# Changing a nanobody against a Halolactibacillus flagellar protein

The starting design is a 123-residue nanobody that rests its CDR2 and CDR3 loops against helices and connecting loops of a flagellar protein from Halolactibacillus. All structures here are computed, so every effect on binding is a prediction rather than a measurement.

Target: MGIDINPLPKQAMLPSTRQIKEPLKPSQTFQSVLQQKKSVLTLTKHAQERMVERNIVLNQEKWQSIATQVEKAKQKGITDSLVLTNEAALVVSAKNQTVITMMDRQEASEKIFTNINGTIIID

Starting binder: QVQLQESGGGLVQAGGSLRLSCTASGRTDSIAVMGWFRQAPGKEREFVATVMWFAGSTDYADSVKGRFTISRDNAKNTVYLQMNSLKPEDTAVYYCAASNTVILQNPGQADYWGQGTQVTVSS

Here is the predicted structure of the unmutated complex.
């Protein structure tokens, strides 16, 4: 455990971002380094198994959209979210930023989701 | 703790092919996505390709689409990058990367890095 974590280690992950007080906008390049925060969205083992079993394919762009919206939901105080995409329905703990389970859209049809306090739709 | 070890780099003529390998060891059960980044001298490390570890879906940088193919062998904890139709512009150190989250498109999103393997494409 080194004390020399200051000089820009990639694992230092950022911290809070914002607040760069420079009037000139260096913020695009500086912010892109700082704003390339590690995503925190993970999958439970169950969700991984369902994704494989159901041949659900979500590309990295879609995962990024999901992660962004789940973070917004968390900031609004949502704890449990349903995420609907064209490919799948995902049950996500927004509080823990974890995908709990997923199913293809046909399986999600007529399913009743309980204990959801937020819904995210991503086309 | 996860360690990533790349191999397969080297010198190749333009138009040639090379196959990189990266083997993960240690606590690999939490890895959700693996991929490749590269860094040419004087440039920032850039995304090349990723594969979702369990589902197998892939994503590629535009500059390598159609020429590079990423694949994985779950039994060997190994990902491969098949590089065809190589160009001098592909000359770089290639780094294997892995993430415990579902997203790996930028260097700051990686949880683990290999040491890199040099690829040099001569004219």

Numbering runs sequentially along each chain, without an antibody scheme. In CDR3, binder Val102 pairs its backbone with target Leu41 and nestles against target Leu41, Thr42, Leu43 and Trp63. Binder Asp59, Val102 and Leu104 hydrogen-bond with target Gln60. In CDR2, binder Phe54 and Ala55 lean on target Gln48 and Met51, respectively.

Each variant is made from and compared with the baseline, the best design so far. All changes are in the binder.

## F54S and T101I

Binder Phe54 rests on target Gln48, and binder Thr101 on target Ser39 and Val40. Is this variant predicted to bind better than, worse than, or the same as the baseline?

Result: Far worse. No reliable pose emerges. Losing the aromatic ring or crowding the target loop with isoleucine could be responsible.

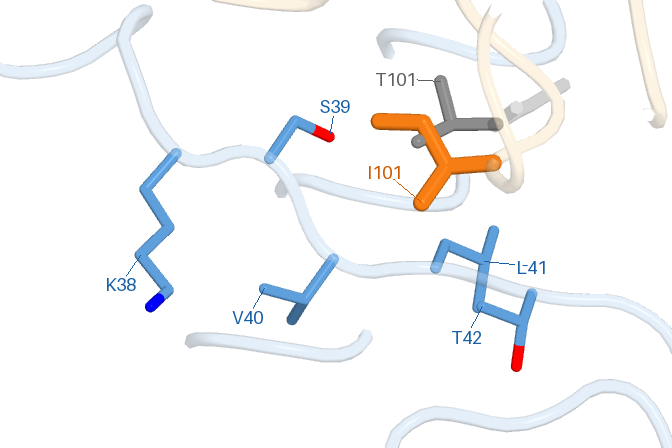
T101I beside target Ser39, Val40 and Leu41, with the old side chain gray, the new one orange and target residues blue. Only one of the repeated predictions is pictured each time, with dashes for its possible hydrogen bonds; the text counts only contacts that most of the models share.

## A55K and G108S

Binder Ala55 touches target Met51, while binder Gly108 grazes target Gln36, Lys37 and Lys38. Is the variant expected to bind more or less avidly?

Result: About equally avidly, so the baseline stays. Lys55 reaches target Met51, Asn55 and Val57, hydrogen-bonding to the asparagine, and binder Phe54 gains target Leu43. Ser108 makes no lasting contact. The cost of restraining a flexible lysine may offset the added contacts.

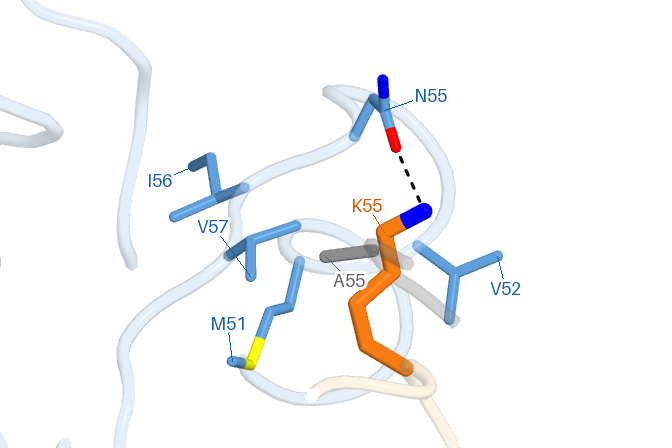
A55K beside target Met51, Asn55 and Val57.

## V33I and G108N

Binder Val33, in CDR1, brushes target Gln60, and binder Gly108 skims target Gln36 through Lys38. What do these changes do to predicted binding?

Result: They strengthen it, and both enter the baseline. Ile33 still only brushes target Gln60, and Asn108 target Gln36 and Lys37, so the contacts do not explain the gain.

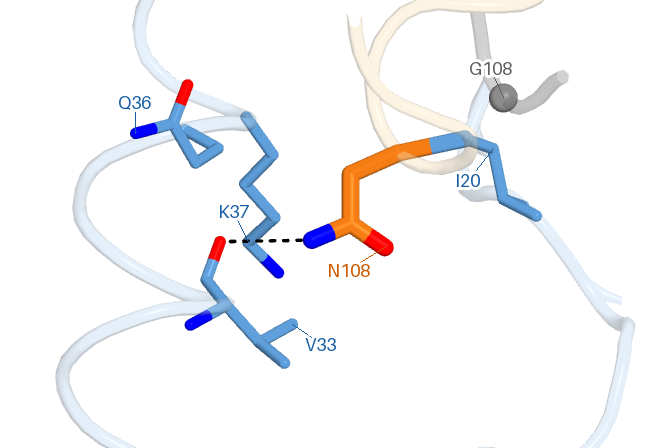
G108N near target Gln36 and Lys37.

## V102Y and N106T

Binder Val102 sits among target Leu41, Leu43 and Trp63; binder Asn106 has no stable contact in this baseline. Do these changes raise, lower or preserve predicted binding?

Result: They lower it sharply, leaving no dependable pose. Tyrosine may be too large for valine's hydrophobic site, disrupting the backbone pairing with target Leu41.

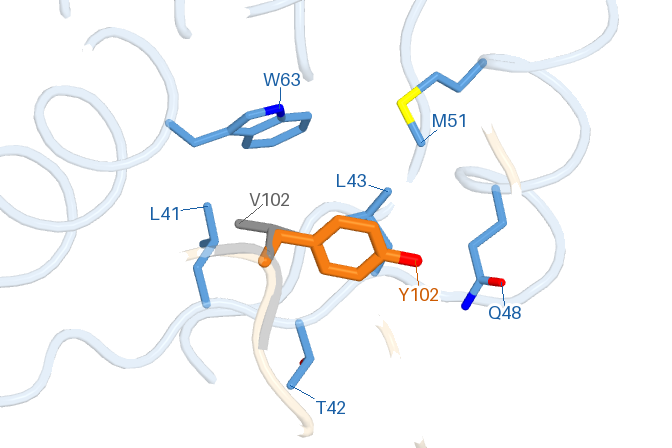
V102Y among target Leu41, Leu43 and Trp63.

## I33R and N100S

Binder Ile33 lightly touches target Gln60, as binder Asn100 does target Thr42. Would these changes be a predicted gain or loss for binding?

Result: A large loss. Arg33 presses on target Gln60, Ser100 still grazes target Thr42, and the pose shifts. Binder Val102 gains contact with target Thr42 but loses its backbone hydrogen bond to target Gln60, suggesting that the long arginine disturbs the bonding there.

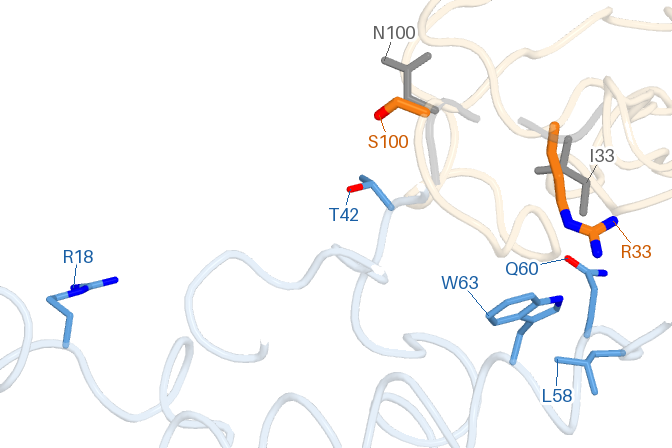
I33R and N100S with target Thr42 and Gln60.

## D59G and V102E

Binder Asp59 hydrogen-bonds to the backbone of target Gln60, and binder Val102 lies against target Leu41, Leu43 and Trp63. Is this variant a predicted improvement?

Result: No, it is a long step backward, with no trustworthy pose. Glycine removes a hydrogen-bonding side chain, and glutamate brings charge to a hydrophobic site. Either could account for the loss.

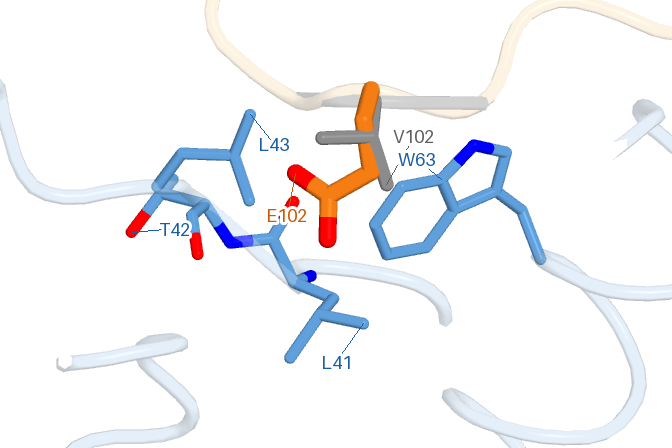
V102E laid onto the earlier design's pose, beside target Leu41, Leu43 and Trp63.

## I103L and A110Y

In CDR3, binder Ile103 contacts target Trp63 and Gln64, while binder Ala110 has no regular partner on the target. Is predicted binding better, worse or the same?

Result: Far worse. The binder cannot be placed with confidence. A bulky tyrosine might reshape CDR3, but this variant cannot separate the two changes.

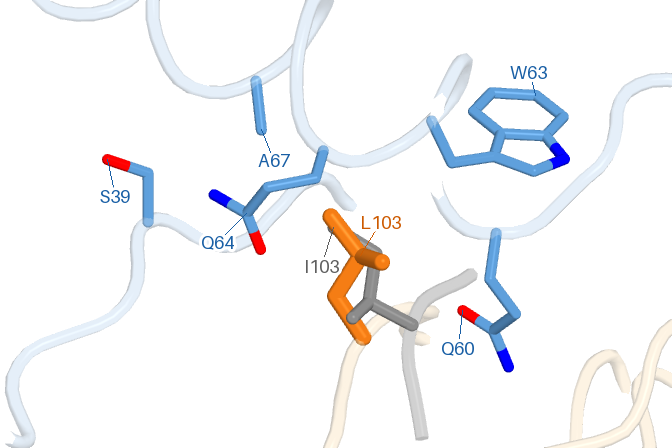
I103L near target Trp63 and Gln64.

## L104T and N106H

Binder Leu104 hydrogen-bonds through its backbone to target Gln60; binder Asn106 holds no steady contact. Is the variant expected to bind more or less avidly?

Result: Much less avidly, and its pose is uncertain. Threonine branches close to the backbone and might distort the loop there, although histidine could also contribute.

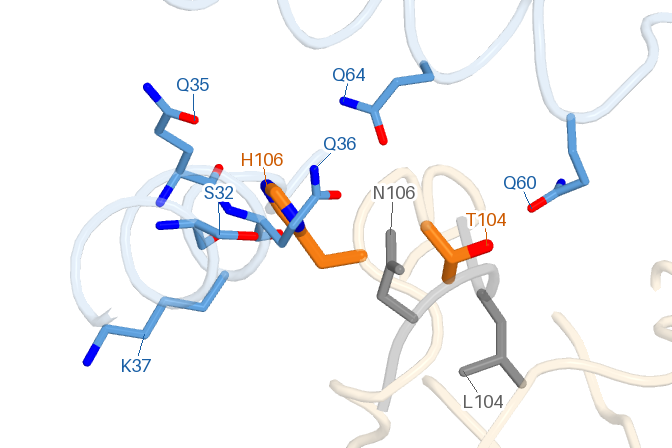
L104T and N106H laid onto the earlier design's pose, near target Gln36, Lys37 and Gln60.

## T50D

Binder Thr50, in CDR2, just reaches target Gln60. What does aspartate here do to predicted binding?

Result: It weakens binding. Asp50 makes fuller contact with target Gln60, and the pose moves. Partly burying a charge probably costs more than the contact returns.

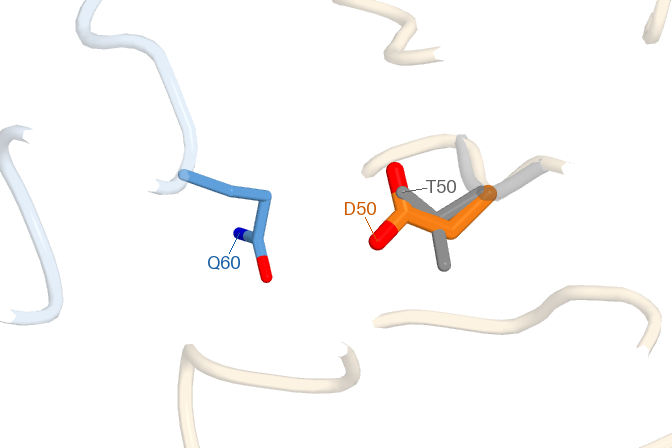
T50D beside target Gln60, with the old binder laid onto the new pose.

## N106T

Binder Asn106, in CDR3, has no consistent target contact. Does threonine here raise, lower or preserve predicted binding?

Result: It roughly preserves it, and the baseline stays. The pose shifts, but Thr106 also finds no steady partner. This points to V102Y as the likely cause of the loss when the two were combined.

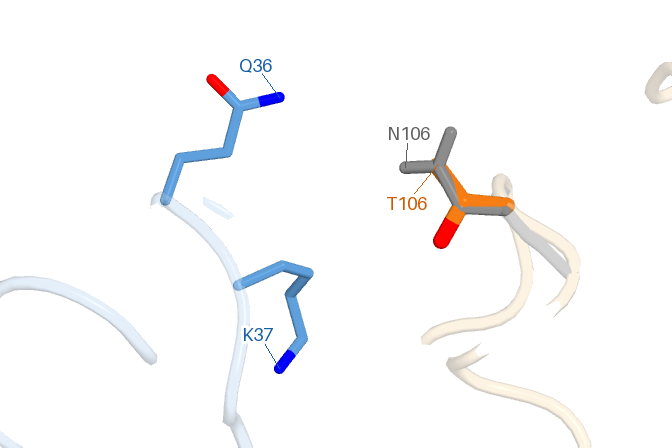
N106T near target Gln36 and Lys37.

## S57G

Binder Ser57, in CDR2, skims target Val57 and Leu58. Would glycine be a predicted gain or loss for binding?

Result: Neither, so serine remains. Gly57 still grazes target Val57, and the serine side chain appears to contribute little.

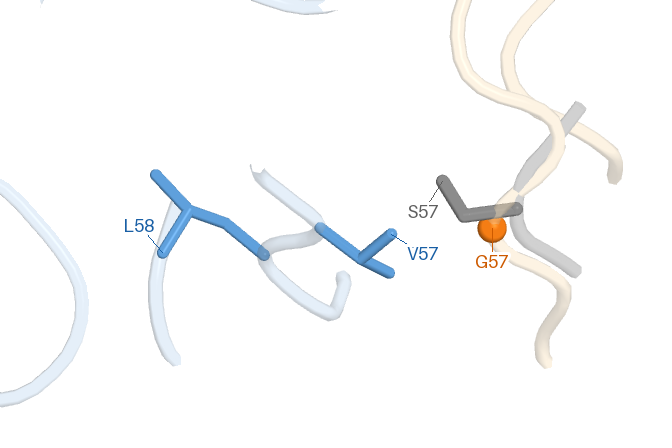
S57G beside target Val57 and Leu58.

## L104I and D111A

Binder Leu104 bonds through its backbone to target Gln60. Binder Asp111, salt-bridged to target Lys38 at the start, has no stable contact in this baseline. Is the variant a predicted improvement?

Result: No, it is a major step backward. Ile104 keeps the hydrogen bond and Ala111 gains no partner, so the contacts leave the loss unexplained. Either change might alter the shape CDR3 prefers.

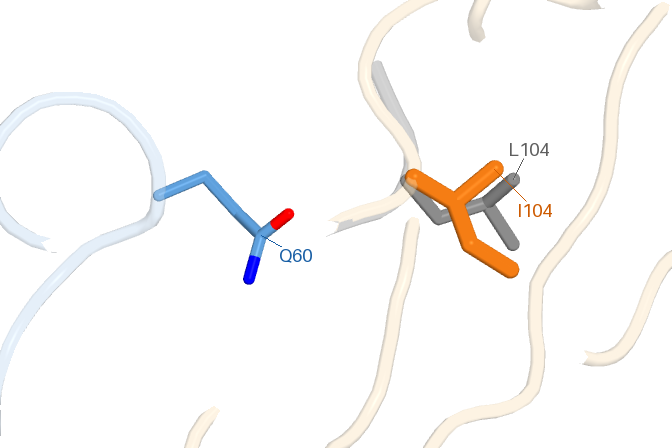
L104I beside target Gln60.

## A55V

Binder Ala55 rests on Met51 in a target helix. With valine, is predicted binding better, worse or the same?

Result: Better, and A55V joins the baseline. Val55 keeps target Met51 and adds target Val52. A compact nonpolar side chain probably covers this hydrophobic patch more fully than alanine, without lysine's charge and flexibility.

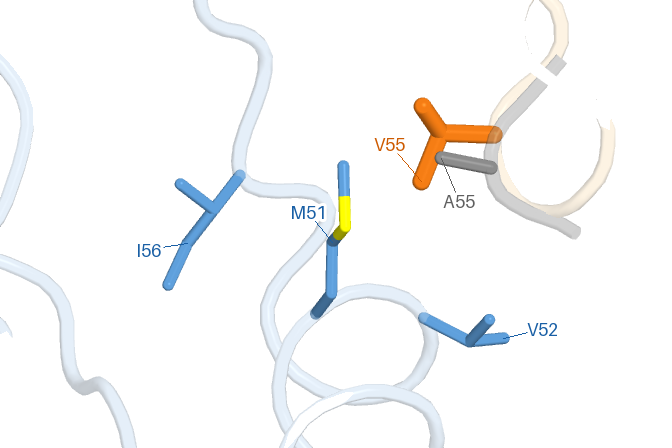
A55V against target Met51 and Val52.

## T101S and I103L

Binder Thr101 now lies along target Val40, Leu41 and Thr42, and binder Ile103 against target Trp63 and Gln64. Is the variant expected to bind more or less avidly?

Result: More avidly, and both changes carry forward. Ser101 touches target Val40 and hydrogen-bonds to the backbone of target Leu41. Leu103 keeps isoleucine's partners and adds target Ser39 and Val40. Either or both may improve the fit to this loop. The earlier loss with I103L may therefore reflect A110Y, or a need for serine at binder position 101.

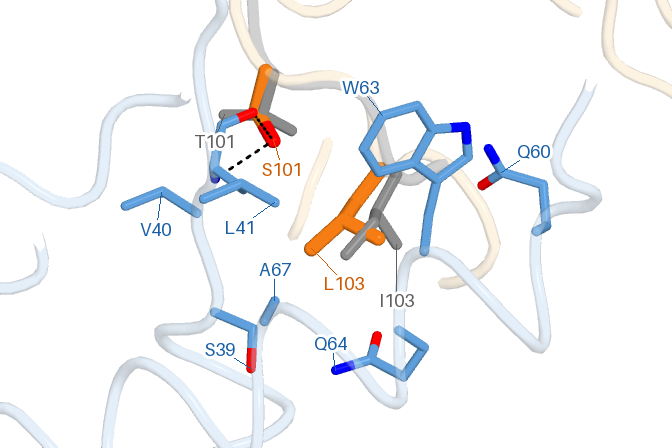
T101S and I103L with target Ser39, Val40, Leu41, Trp63 and Gln64.

## S57K and N108F

Binder Ser57 brushes target Val57 and Leu58, and binder Asn108 now leans on target Lys37. What do these changes do to predicted binding?

Result: Nothing notable, and neither is kept. Lys57 lies against target Val57 and Asn59, and Phe108 retains target Lys37. Binder Asp59 loses its hydrogen bond to target Gln60, which may cancel any benefit.

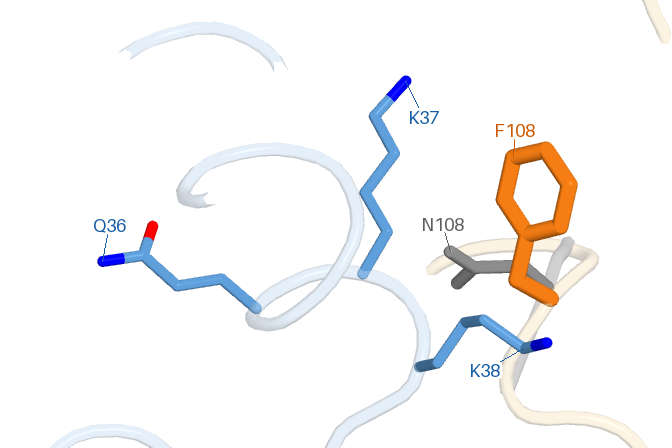
N108F beside target Gln36, Lys37 and Lys38.

## L103Y

Binder Leu103 spans target Ser39, Val40, Trp63 and Gln64. Does tyrosine raise, lower or preserve predicted binding?

Result: It lowers it greatly. Tyr103 hydrogen-bonds to the backbones of target Ser39 and Val40 and reaches target Ala67, while binder Asp111 regains its salt bridge with target Lys38. However, binder Asp59 loses its bond to target Gln60. The larger ring may strain the wider interface despite these new contacts.

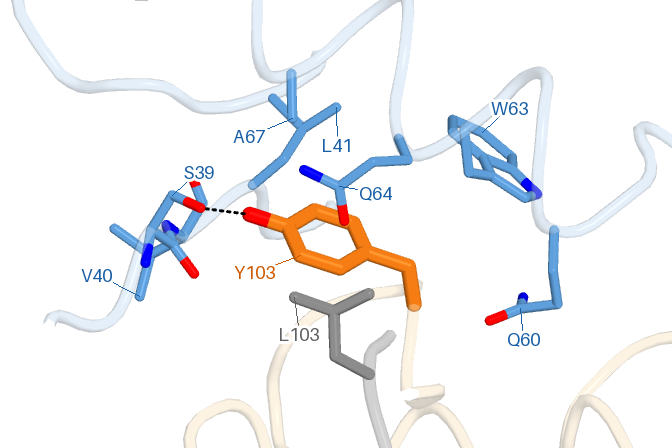
L103Y among target Ser39, Val40, Trp63, Gln64 and Ala67.

## L103I and Q105Y

Binder Leu103 bridges the target's Ser39–Val40 loop and Trp63–Gln64 helix segment, and binder Gln105 rests on target Gln60. Would these changes be a predicted gain or loss for binding?

Result: A large loss. Ile103 keeps only the helix contacts, and Tyr105 scarcely reaches target Gln60. The pose shifts, bringing binder Met52 against target Met51 and Trp63. Looser CDR3 packing from either change may be the cause.

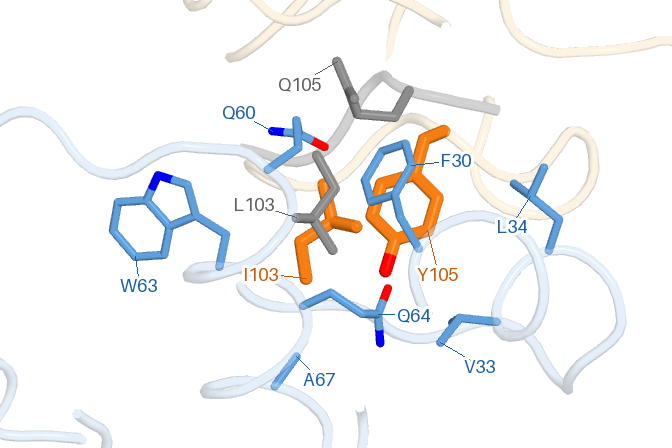
L103I and Q105Y near target Gln60, Trp63 and Gln64.

## F54L and S101R

Binder Phe54 covers target Gln48 and Met51. Binder Ser101 touches target Val40 and bonds to the backbone of target Leu41. Is this variant a predicted improvement?

Result: No, it falls far behind. Leu54 loses target Met51. Arg101 lies along target Val40 through Thr42 and bonds to the backbone of target Ser39 instead. Binder Met52 and Val102 gain contacts, but binder Val55 loses target Val52, binder Leu103 loses target Val40, and binder Gln109 loses its hydrogen bond to target Gln64. Arginine's bulk, the missing ring, or both may unsettle the fit.

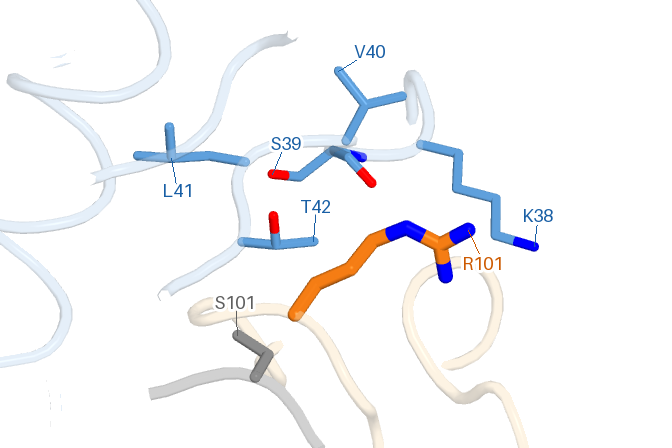
S101R beside target Ser39, Val40, Leu41 and Thr42.

## V33I, A55V, T101S, I103L and G108N together

The best design carries these five changes and is predicted to bind far better than the start, with a confidently modelled interface.

Final binder: QVQLQESGGGLVQAGGSLRLSCTASGRTDSIAIMGWFRQAPGKEREFVATVMWFVGSTDYADSVKGRFTISRDNAKNTVYLQMNSLKPEDTAVYYCAASNSVLLQNPNQADYWGQGTQVTVSS

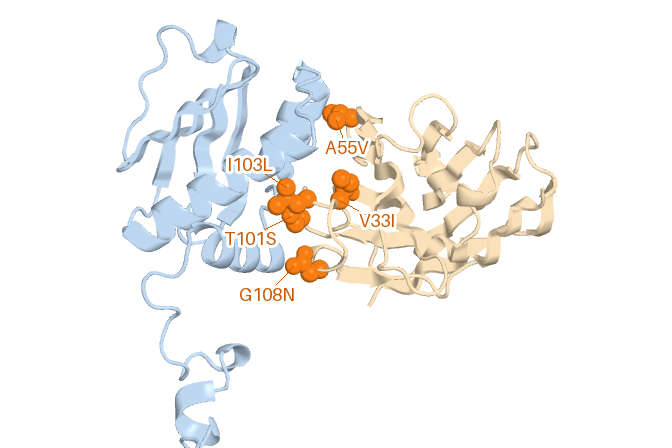
The whole final complex, with the target pale blue, the binder pale orange and side chains that differ from the start as orange spheres.

## What this target wants

The predictions favor a CDR3 that fits closely between the target's Ser39–Leu43 loop and the helix bearing Gln60, Trp63 and Gln64. On the binder, this means a small hydrogen-bonding serine at 101, a compact hydrophobic valine at 102 and a leucine at 103 that reaches both surfaces. They also favor keeping binder Asp59, Leu104 and Gln105 around target Gln60, and binder Gln109 bonded to target Gln64.

In CDR2, the favored pairing is an aromatic Phe54 and a small nonpolar Val55 against target Gln48, Met51 and Val52. Binder Ile33 and Asn108 help as a pair for unclear reasons, while binder positions 57, 106 and 108 tolerate some variation.

The predictions argue against tyrosine at binder positions 102 and 103 and aspartate at 50. Paired changes also cast doubt on charge at 33 or 102, bulk at 101, and threonine or isoleucine at 104. Above all, they favor preserving the hydrogen bonds to target Leu41 and Gln60 over adding contacts at their expense.